Minibinder design against Aromia moschata reverse transcriptase

The target is a reverse transcriptase from Aromia moschata, possibly a single domain: MDGRINHTQLKKEFQEKYKSRVTKLLNTLLSGGNLIKAINSWAVPVLTYSFGIVKWSVNDLDELDRLTRRLLTKFRHLHTNSSVIRLYLPRRRGGRGLLNIKNQCLNQEASLRRKLLTNRDPLITAVAREDAGYTPLSLGCELIPVDLQMDIK

The starting binder has 82 residues: PPSYREIFRALLELMSDGYSSEEIAEELMRRFGFTDPRDREKLERAVSDIRILRDLDDDDDTPEGAYVIFLIYFGDDDDDDD

The target site combines basic residues K17, R21, K24 and K37 with W42 and the T28–L30 loop. The binder approaches through helices 3 and 4 and their connecting loop. All structures and binding effects here are computed, and none is measured. Each mutant is built from, and compared with, the incumbent, the best design so far.

1. The first mutant combines D49→E, D61→E, I72→F and Y73→P. Binder D49 hydrogen-bonds to the backbone of target L29 and L30, D61 pairs with target K17 and R21, I72 meets target N34, K37 and A38, and Y73 touches target L30. Predicted affinity falls sharply, with no reliable pose. Proline may disrupt helix 4, and glutamate may overreach the target loop.

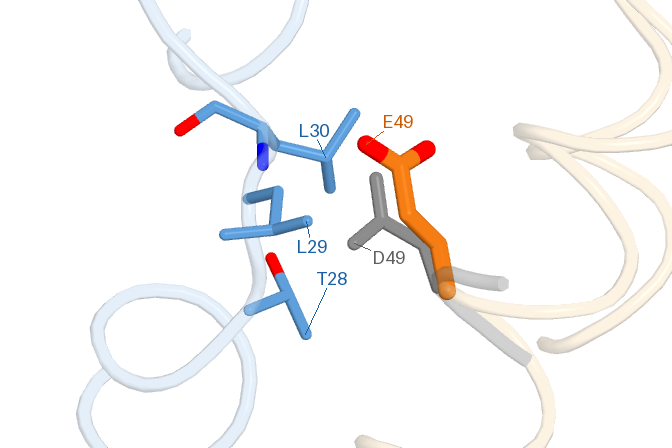
D49→E overlaid near target T28, L29 and L30, with the old side chain gray, the new one orange and target residues blue. Dashes in these pictures mark polar contacts in a single prediction; the text counts only contacts that most of the models share.

2. Next come D49→Y, I52→M, L53→F and D77→N. Binder D49 and I52 rest against target T28 and L29, L53 lies against target K24 and W42, and D77 has no lasting contact. The predicted loss is large, and the binder cannot be placed confidently. Two new rings may crowd the helix 3 face.

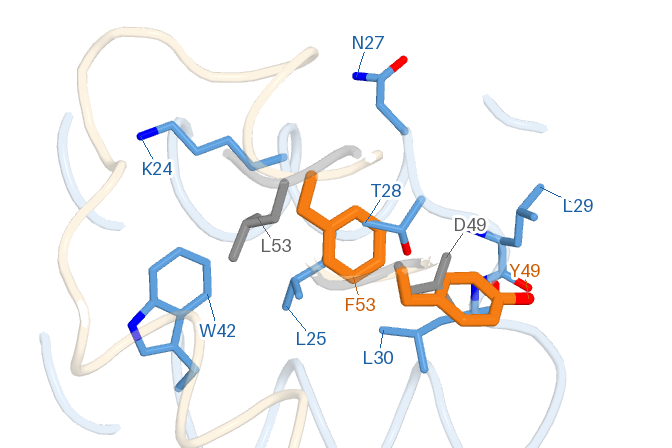
D49→Y and L53→F overlaid near target K24, T28–L30 and W42.

3. D49→M replaces the loop-binding aspartate, alongside E64→N and G65→L. In helix 4, E64 pairs with target R21 and touches target W42, which G65 only grazes. Computed binding goes far down, leaving the pose uncertain. Methionine cannot reproduce the hydrogen bonds, nor asparagine the salt bridge, so either could contribute.

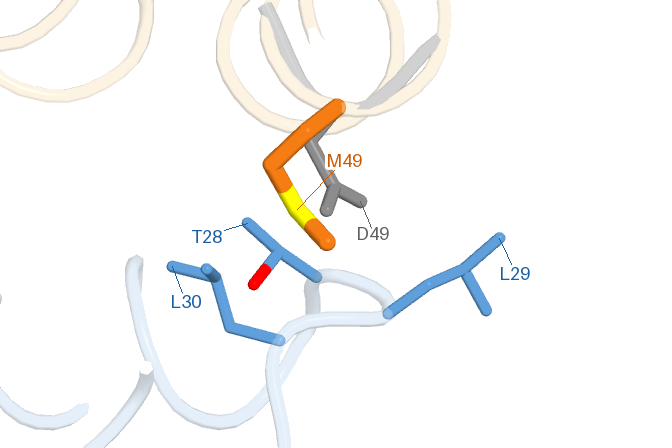
D49→M overlaid beside target T28, L29 and L30.

4. This mutant carries L53→Q, L56→F, D77→N and D80→N. The binder leucines flank target K24, with L53 also reaching target W42 and L56 target N27; neither aspartate has a steady partner. The modelled interaction gets much weaker, without a dependable pose. The leucines probably suit the lysine's hydrocarbon stem better than a polar amide and a bulky ring.

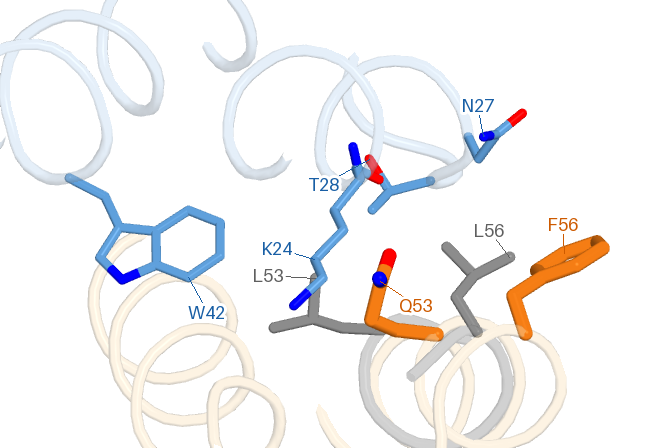
L56→F and L53→Q with target K24, N27, T28 and W42.

5. D49→L is paired with D57→E. Binder D49 holds the target loop's backbone, while D57 forms a salt bridge with target K24. A large predicted loss follows, and placement is unresolved. Glutamate keeps its charge whereas leucine cannot hydrogen-bond through its side chain, making position 49 the likelier cause.

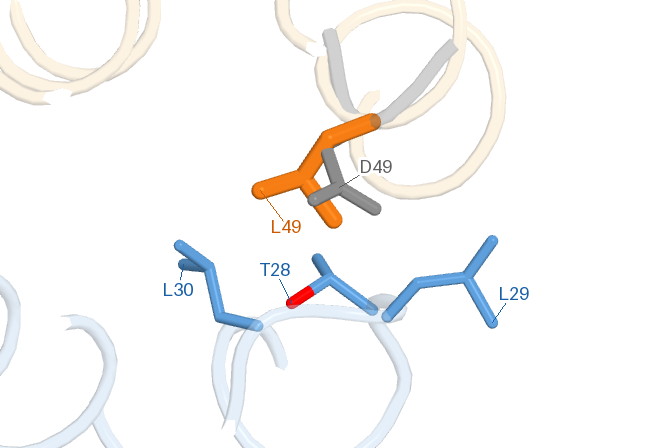
D49→L overlaid beside target T28, L29 and L30.

6. D49→E returns with L53→I, V68→N and I69→E. Besides the loop-binding D49, these affect binder L53 and V68, both against target W42, and I69, against target L30. Predicted affinity drops steeply, and no trustworthy pose emerges. Polar groups facing tryptophan and leucine may pay for shedding water without finding partners.

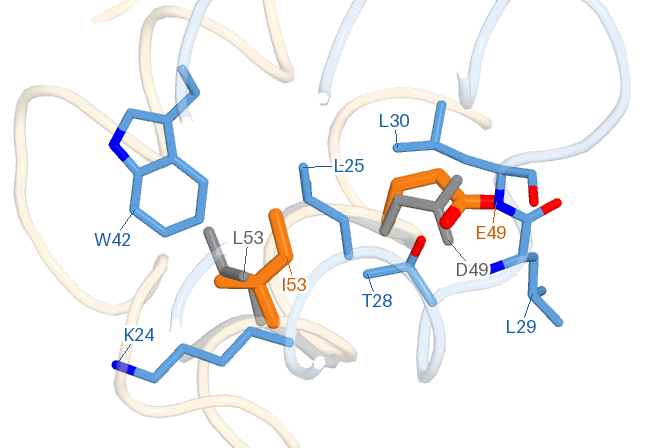
D49→E and L53→I overlaid near target K24, T28–L30 and W42.

7. The changes are I52→V, V68→M, I69→V and Y73→K. Binder I52 touches target T28 and L29, V68 touches target W42, and I69 and Y73 share target L30. Computed binding goes down heavily, with no settled placement. Shortening both isoleucines while lengthening V68 may spoil the fit, even though these positions stay hydrophobic.

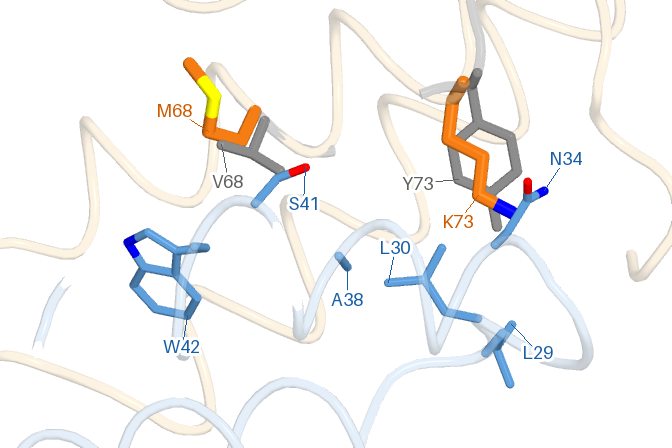
Y73→K and V68→M overlaid near target L30, N34, A38 and W42.

8. Here L56→A, D61→R, Y73→N and D79→Q come together. Binder L56 contacts target K24 and N27, D61 pairs with target K17 and R21, Y73 meets target L30, and D79 has no regular partner. The modelled interaction weakens greatly, and the pose is unreliable. Arginine plausibly repels the basic patch, while alanine gives up packing surface.

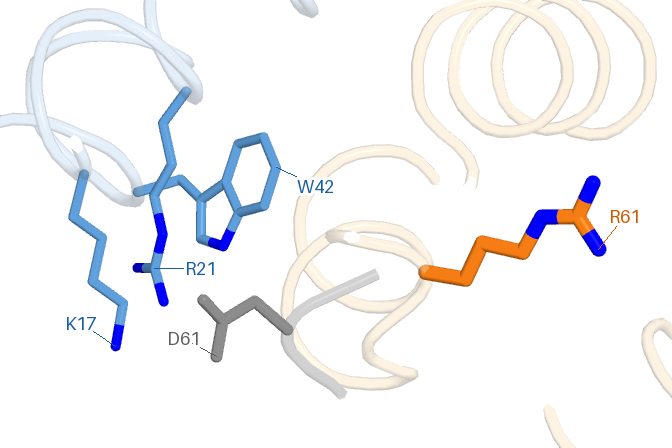
D61→R overlaid near target K17, R21 and W42.

9. D49→N and I52→K alter the binder residues lying against target T28 and L29. Predicted affinity is essentially unchanged, so the incumbent stays. N49 keeps the backbone hydrogen bonds, K52 keeps the isoleucine's contacts, and binder V68 now reaches target S41. Asparagine apparently preserves the needed size and polarity, while lysine's stem can stand in for isoleucine.

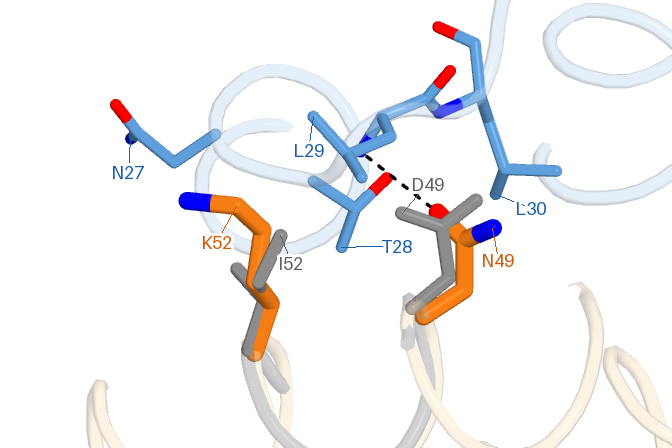
D49→N and I52→K beside target N27–L30.

10. D59→E accompanies Y73→R. Binder D59 pairs with target K24, and Y73 leans on target L30. Computed binding holds about level, and neither change is kept. R73 still touches the leucine, but the pose shifts, E59 lacks the salt bridge, and binder D49 loses its hydrogen bond to target L30. Neither that bridge nor the aromatic ring seems indispensable.

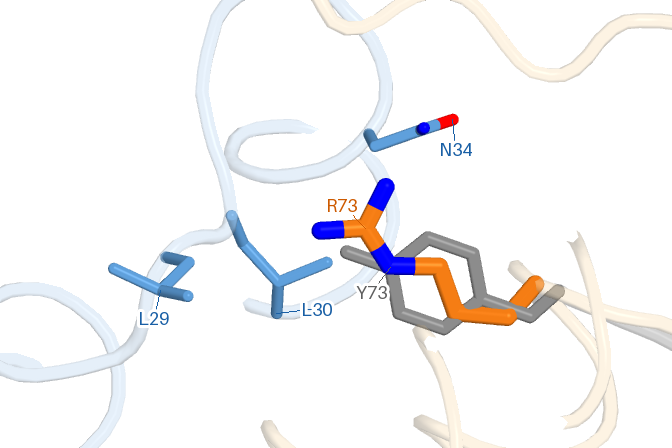
Y73→R with target L29, L30 and N34.

11. D49→R and D61→L replace the binder aspartates facing the target's loop backbone and its K17 and R21, respectively. The result is a large predicted loss with no credible pose. Arginine is probably too long for the loop, and leucine cannot form salt bridges; their effects are inseparable here.

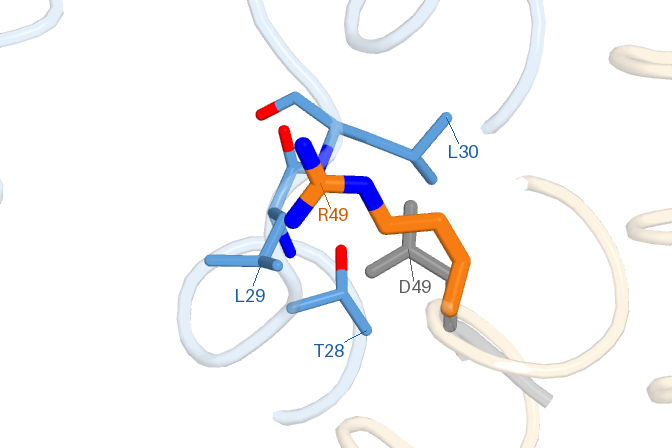
D49→R overlaid beside target T28, L29 and L30.

12. This mutant joins D49→N, at the target loop, with D77→L, at a tail position lacking steady contact. Predicted affinity rises, and both changes enter the incumbent. N49 retains the backbone hydrogen bonds and L77 meets target S41, although binder D61 loses its bridge to target K17. Since N49 also appears in the level ninth mutant, the new tail contact may help, but neither change is tested alone.

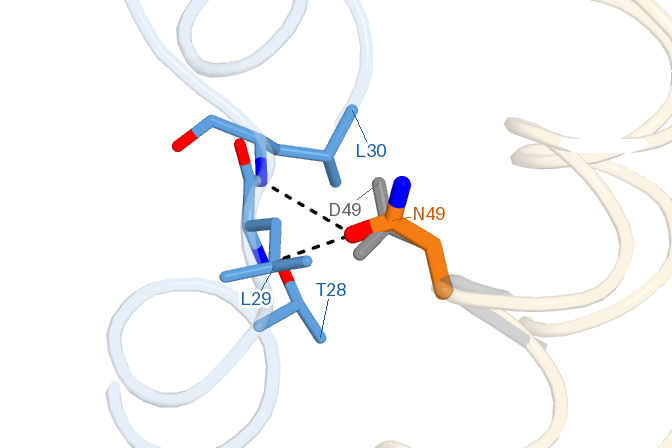
D49→N beside target T28, L29 and L30.

13. Next are I72→V, D81→Q and D82→N. Binder I72 meets target N34, K37 and A38. In the incumbent, D81 touches target P90 and R91 and hydrogen-bonds to the latter's backbone, while D82 skims target R92. The modelled interaction gets stronger, and all three carry forward. V72 keeps the same partners, both tail residues disengage, and binder I69 gains target L25. The smaller valine may let helix 4 settle, though the contacts do not clearly explain the gain.

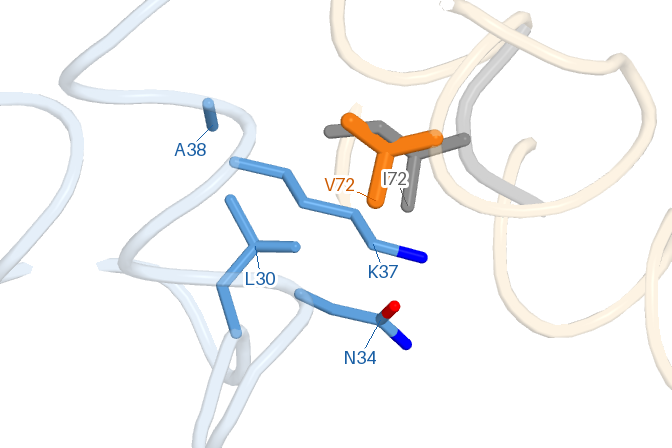
I72→V with target L30, N34, K37 and A38.

14. This mutant introduces N49→M, L53→F, D59→S and I69→V. Binder N49 holds the loop backbone, L53 contacts target K24 and W42, D59 pairs with target K24, and I69 touches target L25 and L30. Computed binding goes down sharply, with the pose in doubt. Lost hydrogen bonds and altered packing are both plausible causes.

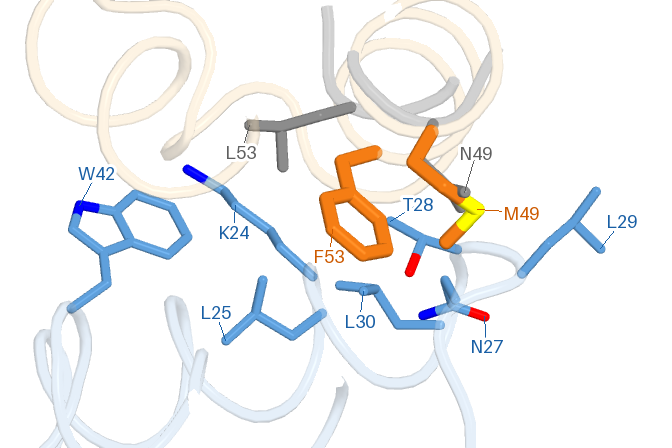
L53→F and N49→M overlaid near target K24, T28–L30 and W42.

15. D59→L, E64→M and N82→L are combined. Binder D59 pairs with target K24, E64 engages target R21 and W42, and N82 has no stable partner. Predicted affinity falls a long way. The pose moves: M64 meets target Q149, neither new leucine holds a contact, binder I69 leaves target L25, and binder D58 picks up target K24. Removing two acids from the basic patch probably loosens the binder's alignment.

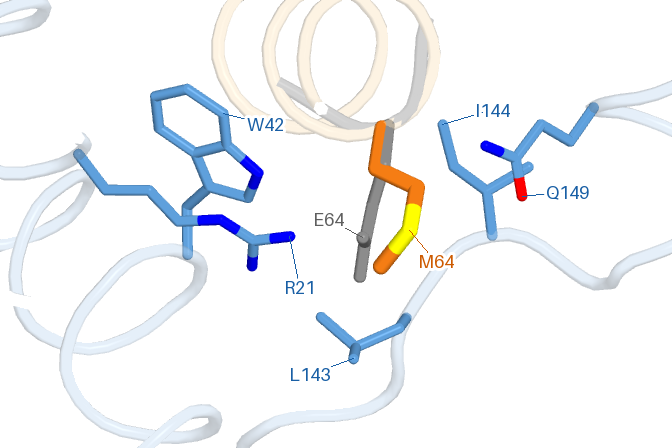
E64→M with target R21, W42 and Q149, the old binder overlaid on the new pose.

16. The changes are D17→A, Y73→V, D76→N and D78→Y. Binder Y73 touches target L30; the aspartates, in helix 1 and the tail, have no steady partners. There is a predicted gain, and all four are retained. In a shifted pose, Y78 rests on target S41 and binder N49 adds packing against target L30. V73 only brushes target L30 and N34, N76 grazes target K37, and A17 makes no lasting contact. The added packing may help, but no single change can be credited.

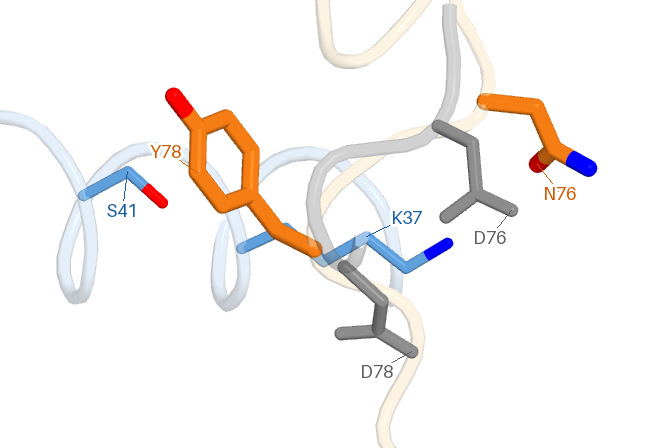
D78→Y and D76→N with target K37 and S41.

This last mutant is the best overall, with a confidently modelled interface and far stronger predicted binding than the start: PPSYREIFRALLELMSAGYSSEEIAEELMRRFGFTDPRDREKLERAVSNIRILRDLDDDDDTPEGAYVIFLVVFGNLYDDQN

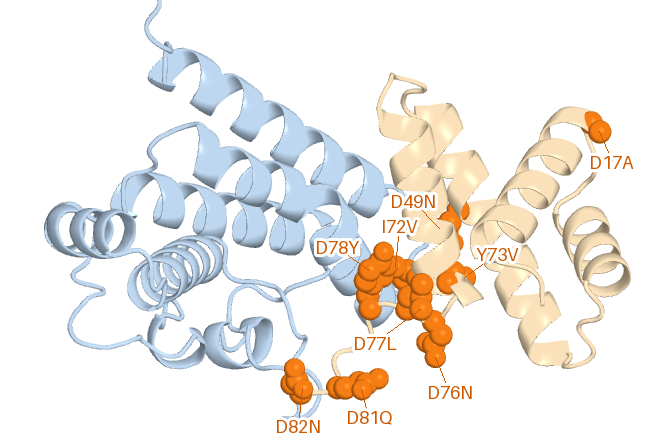
The final complex, with the target pale blue, the binder pale orange and side chains that differ from the start as orange spheres.

The predictions favor a short polar residue, asparagine or aspartate, at binder position 49 to hydrogen-bond with the backbone of target L29 and L30. Every mutant with another residue there has a large predicted loss, though always alongside other changes. They also favor acids at binder 57, 61 and 64 facing target K17, R21 and K24, with D59 a less essential addition.

Packing is best served in these models by modest aliphatic side chains: binder L53 and L56 around target K24, V68 against target W42, I69 against target L25 and L30, and V72 against target N34 and K37. Positions 52 and 73 appear more tolerant. Each predicted gain removes aspartates from the tail, and two put leucine or tyrosine against target S41. The predictions argue against long or nonpolar residues at 49, bulky rings in the packed face, proline in helix 4, and stripping acids from opposite the basic patch.